# Designing a nanobody against a nucleotidyltransferase domain

The site studied here poses a mixed chemical problem. Greasy and aromatic side chains form a patch that rewards close, nonpolar contact, but acidic residues surround it and basic ones stand nearby. A binder must therefore cover the patch while placing each charge opposite the right partner. The target is a nucleotidyltransferase domain-containing protein from Bacteroidota. All structures and binding outcomes described below are computed predictions; none has been measured.

Target sequence: MITPDLQNQITLAIKALEPEKIILFGSHAYGHTQQDSDIDLLVIKNIPPEKVKEYRLLVRKKLWEKFKGQGKGFDILVDSSDRIKERISLGDLFYDEIIKKGKVIYA

Starting nanobody (VHH) sequence: EVQLVESGGGLVQAGESLRLSCAASGSTGRPRMMGWYRQPPGKQREGVAAITSGGTPRYAESVKGRFAISKANAKNTVYLQMNSLRPEDTAVYYCKVLIRSKFYWGQGTQVTVSS

Modelled complex:
């Protein structure tokens, strides 16, 4: 589990990029953390698929700027609300897990 | 480069079993999620089973109780044990993994279940 202070720092770093929602998932959300585990984030942003790669790089840059030298690693997924909903309706178990068990840290 | 090596598909009779395997290699990161998807003839690709970073298996309703997903420690390998196979399980089965913010897909292995 991440601390409330770390959660707030993550959200403040990404907030300028105007995401719709940020969801923490994986070991940090489920309570099975090891000290050196990367933090898994789903950043929901309603943009066309061809812009997702650029947006993900901007998110990664904001986190790097905020946390450089602090030994924190991040794995960042980016997708739109509509595509996530569509994939879940077609039986996508990865997104279904993230949505059902992930912790919303920004909305 | 990440490579996914799938095996275990084939032609079987209804009621029989198959075991699929998928090994991920060429990565400097651990898989965060591993799972199996399938594409039945003339239909869209759908999820079958997954193990997320929390380690809890997830299953599509249509396969609960018949299929079992597991992973091998330290081998970056995921398995799908498929028991009590039915003709509607006929599909190309794909391995899917999440490593370092990117989804990777295997090339697929055909499973055909005849009645």
């Amino acid at each position: 589990m991440i601390t409330p202070d770390l959660q707030n720092q993550i959200t403040l770093a990404i907030k300028a990029l105007e995401p719709e929602k940020i969801i923490l998932f994986g070991s940090h959300a489920y309570g099975h953390t090891q000290q050196d585990s990367d933090i898994d984030l789903l950043v929901i942003k309603n943009i066309p698929p061809e812009k997702v790669k650029e947006y993900r790089l901007l998110v990664r840059k904001k986190l790097w700027e905020k946390f450089k030298g602090q030994g924190k690693g991040f794995d960042i997924l980016v997708d739109s609300s509509d595509r996530i909903k569509e994939r879940i309706s077609l039986g996508d178990l990865f997104y279904d897990e993230i949505i059902k068990k992930g912790k919303v840290i920004y909305a | 480069e990440v490579q996914l090596v799938e095996s275990g598909g084939g032609l079987v009779q209804a009621g029989e079993s198959l075991r699929l395997s998928c090994a991920a290699s060429g990565s400097t990161g651990r898989p965060r999620m591993m799972g199996w998807y399938r594409q039945p003839p003339g239909k869209q690709r759908e999820g079958v089973a997954a193990i997320t970073s929390g380690g809890t298996p997830r299953y599509a309703e249509s396969v609960k109780g018949r299929f079992a997903i597991s992973k091998a420690n330290a081998k970056n390998t995921v398995y799908l044990q498929m028991n009590s196979l039915r003709p509607e399980d006929t599909a190309v089965y794909y391995c899917k993994v999440l490593i370092r913010s990117k989804f990777y897909w295997g090339q697929g292995t055909q499973v055909t279940v005849s009645s």

Numbering runs sequentially along each chain. In the starting model, the binder's Met33, Tyr37, Ala50, Leu98 and Phe103 cover a nonpolar surface centred on the target's Phe94. Around it, the binder's Arg32 pairs with Asp40 and Asp75 of the target, Lys96 with Asp92, and Arg58 with Asp96. Each design below is compared with the best one so far, called the parent.

## 1. G35M

The mutation G35M, in CDR1, is predicted to destabilize the complex severely, so the parent is kept. Gly35 only grazes the target's Phe94. With Met35 the model no longer places the residue dependably, so there are no new contacts to interpret. A plausible reason is size: a long side chain may not fit where glycine has none.

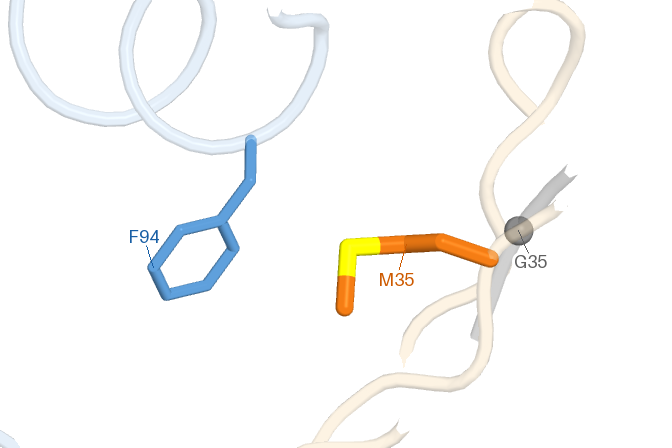
Close-up of G35M beside the target's Phe94, with the old side chain gray, the new one orange and target residues blue. Throughout, dashed lines are the polar contacts of just the one model drawn; the description keeps to bonds found in a majority of the models.

## 2. R58Y

In CDR2, R58Y is predicted to be highly damaging, and the parent stays. Arg58 forms a salt bridge with the target's Asp96 and lies against Glu97, despite having the like-charged Lys100 nearby. Tyr58 has no reliable modelled position. Tyrosine cannot replace the positive charge facing this acidic pair, which probably contributes to the loss.

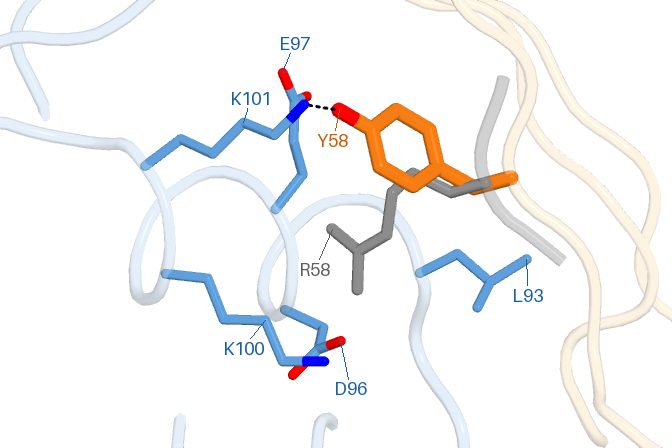
Close-up of R58Y, with the target's Leu93, Asp96, Glu97, Lys100 and Lys101.

## 3. V97E

Mutating Val97 in CDR3 to glutamate, V97E, is predicted to be tolerated, with affinity about level with the parent, which is retained. Both valine and glutamate only brush the target's Phe94. With so little contact at stake, even a change from nonpolar to charged probably matters little here.

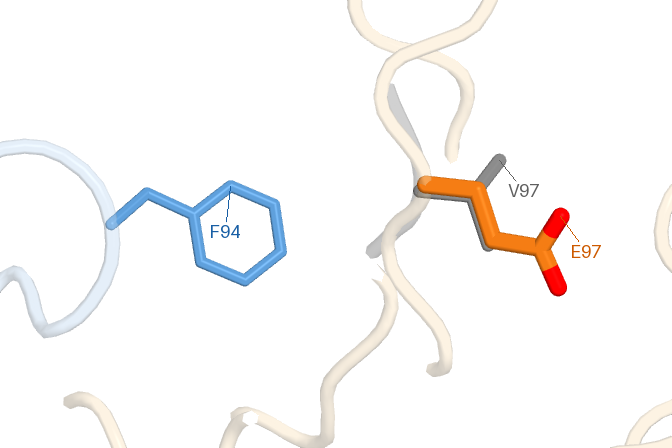
Close-up of V97E, with the target's Phe94.

## 4. T56A and L98V

This design combines T56A in CDR2 with L98V in CDR3. It is predicted to bind worse than the parent, which remains in place. Thr56 had only a marginal contact with the target's Lys101, and Ala56 has none that lasts. Leu98 sits against Phe25 and Leu77, whereas Val98 touches Phe94 instead. Elsewhere, Arg32 loses its hydrogen bond to the backbone of Asp38, and Tyr37 loses one to Asp92. Valine's smaller size may weaken the nonpolar contact, but the two mutations cannot be separated.

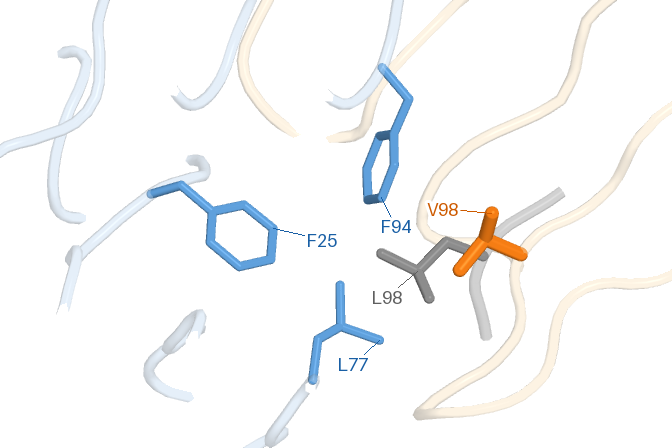
Close-up of L98V, with the target's Phe25, Leu77 and Phe94.

## 5. G54E and T56R

Two CDR2 mutations, G54E and T56R, are together predicted to stabilize the complex, and this design becomes the parent. Gly54 and Thr56 had made only slight contacts. Glu54 now hydrogen-bonds to the backbone of the target's Ser27 and reaches Tyr30 and His32. Arg56 lies against Tyr30 and forms a salt bridge with Glu97. The opposite charges of Arg56 and Glu97 offer a likely reason for some of the gain, although this design does not show how much each mutation contributes.

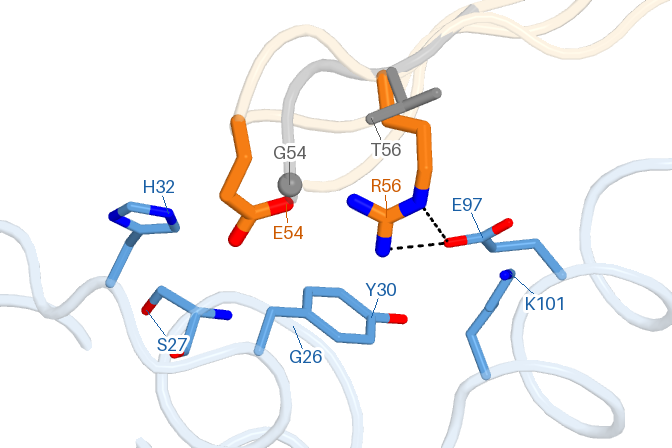
Close-up of G54E and T56R, with the target's Gly26, Ser27, Tyr30, His32, Glu97 and Lys101.

## 6. A50L

Enlarging a CDR2 side chain with A50L leaves predicted affinity essentially unchanged, and the parent carries on. Ala50 rests on the target's Leu93 and Phe94; Leu50 keeps both contacts and adds Glu97. Meanwhile, the binder's Arg58 loses its contact with Asp96. The extra nonpolar bulk is accommodated, but it may gain little beside an acidic residue.

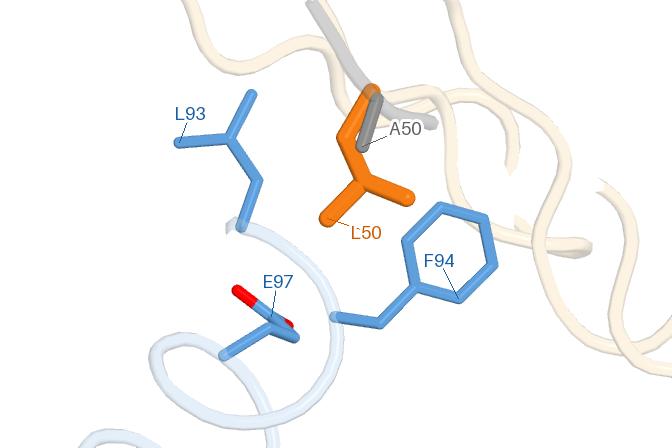
Close-up of A50L, with the target's Leu93, Phe94 and Glu97.

## 7. G35A

G35A returns to the CDR1 glycine with a much smaller change, yet predicted affinity decreases sharply. The parent is unchanged. Gly35 has only a faint contact with the target's Phe94, and the model finds no trustworthy placement for Ala35. Since even one methyl group is penalized, this position may have no room for a side chain at all.

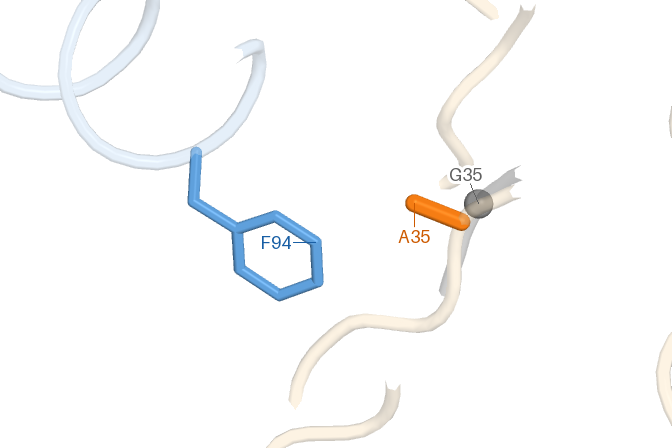
Close-up of G35A, with the target's Phe94.

## 8. S101G

In CDR3, S101G is predicted to be advantageous and is carried forward as the new parent. Ser101 hydrogen-bonds to the backbone of the target's Ile76 and lies against that residue. Gly101 gives this up, keeping only light contact with Arg56, Asp75, Ile76 and Leu77 of the target. The binder's Arg32 regains a hydrogen bond to the backbone of Asp38, but Arg100 loses its salt bridge with the same residue. On balance, the listed contacts do not explain the improvement.

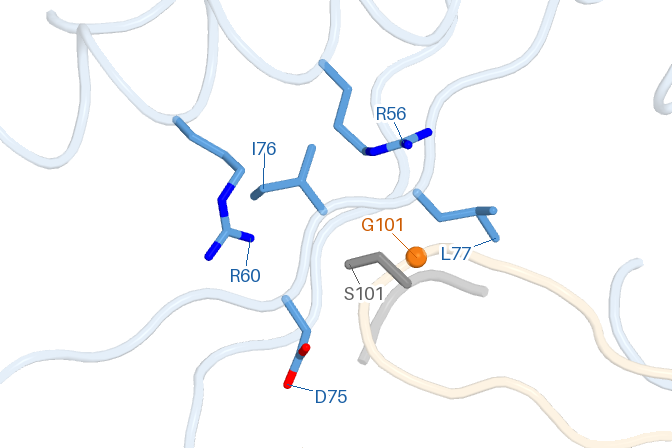
Close-up of S101G, with the target's Arg56, Arg60, Asp75, Ile76 and Leu77.

## 9. M33I

M33I, in CDR1, scores below the parent in predicted binding and is not carried forward. Met33 touches the target's Phe94, Glu97 and Ile98. Ile33 retains Phe94 and Ile98 but loses Glu97, while the binder's Arg32 gains contact with Asp40. Isoleucine is just as nonpolar but shorter, so reduced reach is a reasonable explanation.

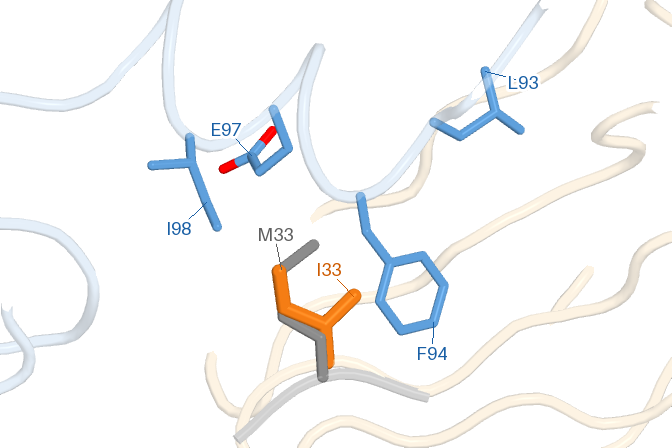
Close-up of M33I, with the target's Leu93, Phe94, Glu97 and Ile98.

## 10. M33I and R56L

Here M33I is joined by R56L in CDR2, and the pair is predicted to destabilize the complex strongly. The parent holds its place. Ile33 again lacks the contact with the target's Glu97. The binder's Arg56 had hydrogen-bonded to Tyr30 and formed a salt bridge with Glu97; Leu56 merely skims Lys101. Leucine cannot supply the lost positive charge, a probable factor in the decline, though the design does not divide the effect between its mutations.

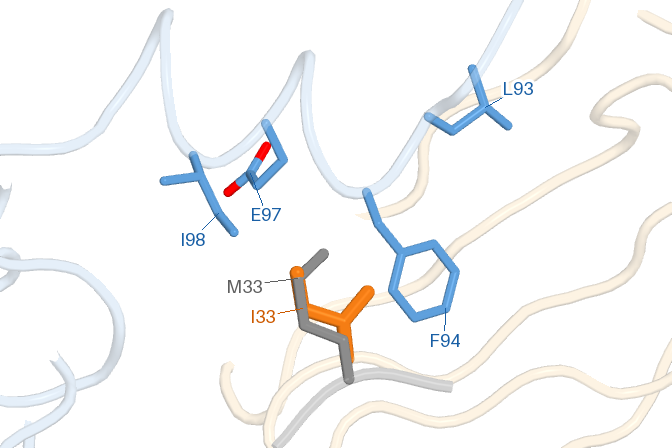
Close-up of M33I, with the target's Leu93, Phe94, Glu97 and Ile98.

## 11. R56G and V97L

The combination of R56G in CDR2 and V97L in CDR3 is also predicted to bind far worse, leaving the parent as it was. Gly56 makes no lasting contact with the target, so the links from Arg56 to Tyr30 and Glu97 disappear. Leu97 loses even the slight touch that Val97 had on Phe94. The binder's Arg32 and Tyr37 each lose a hydrogen bond to the target's backbone, at Asp38 and Leu93. Loss of the charged side chain at position 56 probably hurts, but V97L may contribute too.

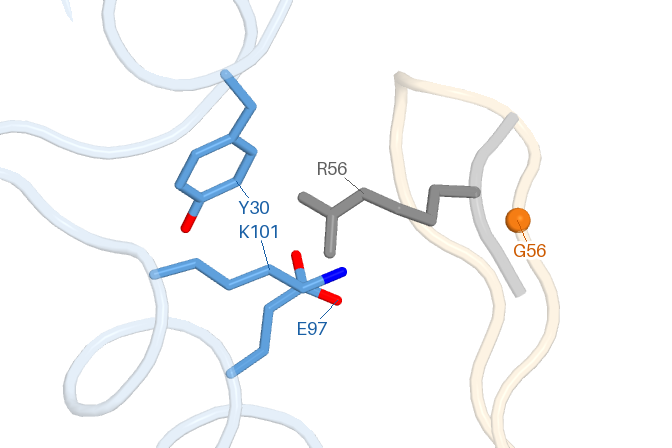
Close-up of R56G, with the target's Tyr30, Glu97 and Lys101.

## 12. G35L

With G35L in CDR1, predicted affinity falls drastically, and the parent is retained. Gly35 scarcely meets the target's Phe94, while Leu35 has no dependable modelled placement. The result fits the idea that side-chain bulk itself is the difficulty here.

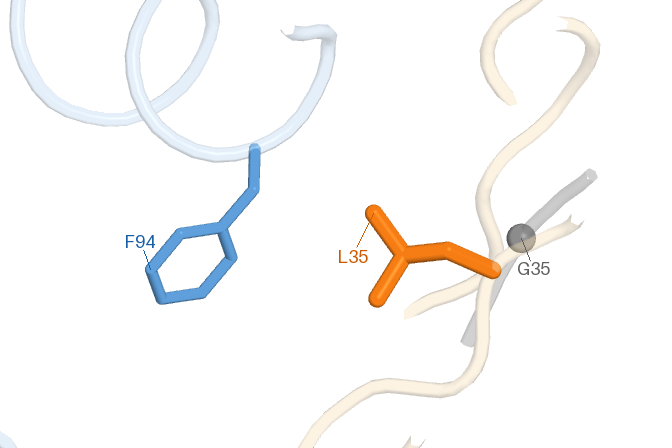
Close-up of G35L, with the target's Phe94.

## 13. E54Q

Replacing the CDR2 glutamate with its neutral relative, E54Q, is predicted to have no appreciable effect, so the parent remains. In this parent Glu54 lies against the target's Tyr30; Gln54 lies against Ser27 instead. The binder's Lys102 also comes near the target's like-charged Arg56. Glutamine is similar in size and still polar, which may be enough at this position.

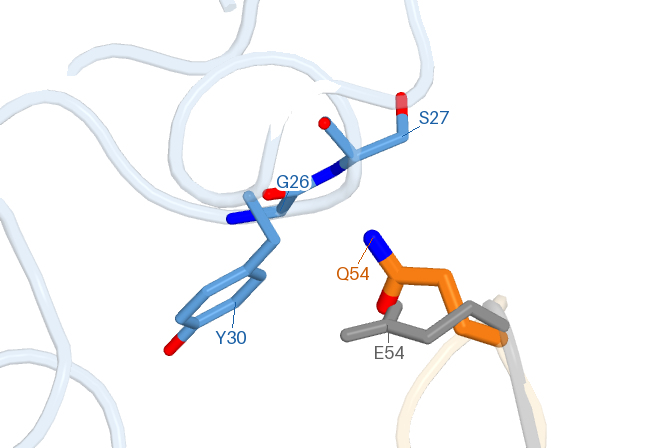
Close-up of E54Q, with the target's Gly26, Ser27 and Tyr30.

## 14. G35F

G35F puts an aromatic ring at the CDR1 glycine and is predicted to be severely damaging; the parent does not change. Gly35 has its usual glancing contact with the target's Phe94, and Phe35 cannot be placed with any assurance. Nearness to an aromatic residue evidently does not make a ring welcome, probably because of its bulk.

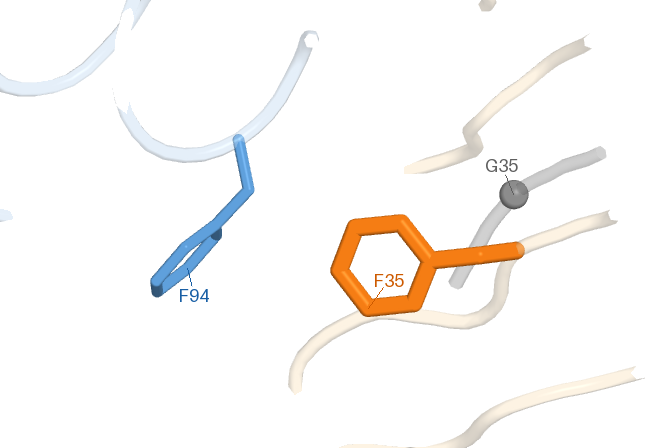
Close-up of G35F, with the target's Phe94.

## 15. K102D

Reversing a charge in CDR3, K102D is predicted to bind better and becomes the parent. Lys102 has no stable contact with the target, whereas Asp102 forms a salt bridge with the target's Arg56. The backbone of the neighbouring Gly101 also gains hydrogen bonds to Arg56 and Asp75, while the binder's Arg58 loses contact with Asp96. Placing a negative charge beside a basic residue is the likely benefit.

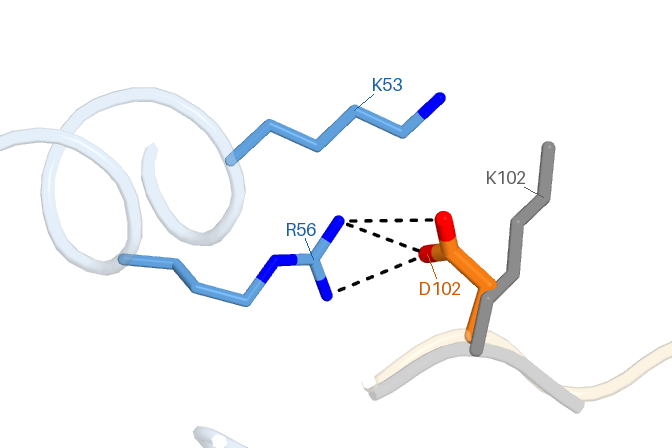
Close-up of K102D, with the target's Lys53 and Arg56.

## 16. F103Y

F103Y adds a single hydroxyl group in CDR3, yet it is predicted to be highly damaging, and the parent stands. Phe103 and Tyr103 both contact the target's Leu77, Phe94 and Tyr95. The recorded losses lie elsewhere: Met33 no longer touches Glu97 or Ile98, while Tyr37 exchanges its packing against Asp92 for a hydrogen bond. The added polarity may suit this largely nonpolar spot poorly, but the contacts alone do not account for so large a drop.

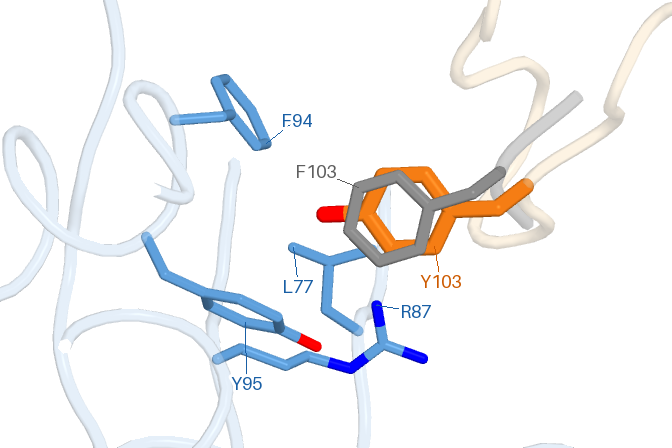
Close-up of F103Y, with the target's Leu77, Arg87, Phe94 and Tyr95.

## 17. R56G

Tested alone in CDR2, R56G is predicted to bind worse than the parent, which is kept. Arg56 hydrogen-bonds to the target's Tyr30, lies against it and forms a salt bridge with Glu97. Gly56 reaches none of these, and the binder's Thr52 also loses its contact with Glu97. Removing a positive side chain that faces an acidic residue plausibly explains the decline.

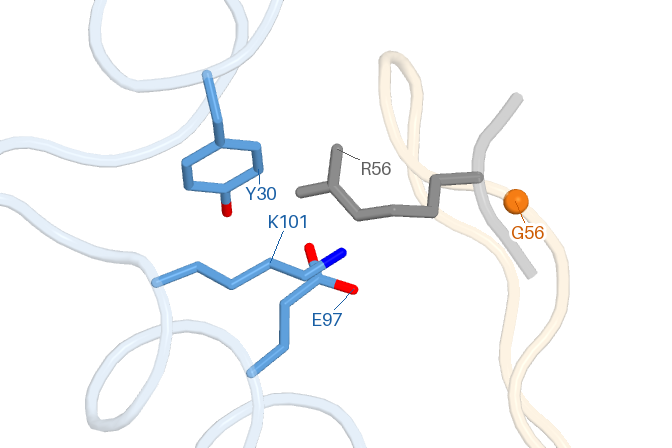
Close-up of R56G, with the target's Tyr30, Glu97 and Lys101.

## The best design

The best design is the parent that emerged from K102D. It carries G54E, T56R, S101G and K102D, and is predicted to bind far better than the starting nanobody.

Final nanobody sequence: EVQLVESGGGLVQAGESLRLSCAASGSTGRPRMMGWYRQPPGKQREGVAAITSEGRPRYAESVKGRFAISKANAKNTVYLQMNSLRPEDTAVYYCKVLIRGDFYWGQGTQVTVSS

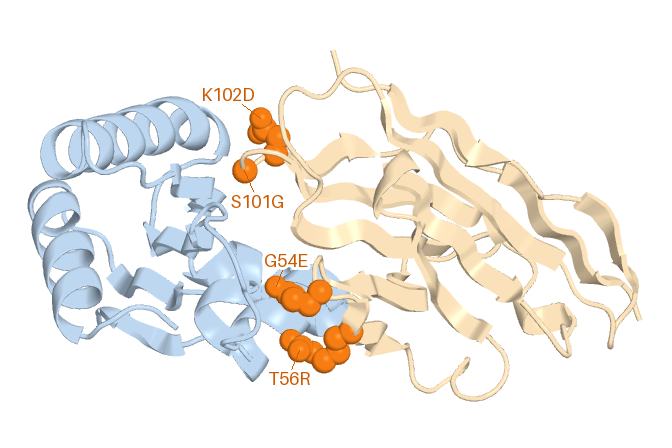
The whole final complex, with the target pale blue, the binder pale orange and the side chains that differ from the start shown as orange spheres.

## What this target wants from a binder

The predictions favor a nonpolar core over the target's Phe94. Position 103 prefers phenylalanine to tyrosine, and position 33 prefers methionine to the shorter isoleucine. Leucine at 98 also appears preferable to valine, though that comparison included a second mutation. Position 50 accepts either alanine or leucine.

Around this core, charge should be matched to its surroundings. Arginine at 56 is favored opposite Glu97: its replacement by glycine alone is predicted to weaken binding. Arginine at 58 suits Asp96 and Glu97, and tyrosine is a poor substitute. Aspartate at 102 complements the target's Arg56 better than lysine does. Arg32 and Lys96 face acidic residues too, but neither was varied, so their importance is only inferred.

Position 54 accepts glutamate or glutamine, so a polar side chain seems to matter more than a charge. Glycine at 101 is favored over serine for reasons the contacts leave open. Position 97 tolerates valine or glutamate, while leucine was tried only alongside another mutation. The clearest warning concerns position 35, where alanine, leucine, methionine and phenylalanine are all predicted to be severely damaging: it should remain glycine.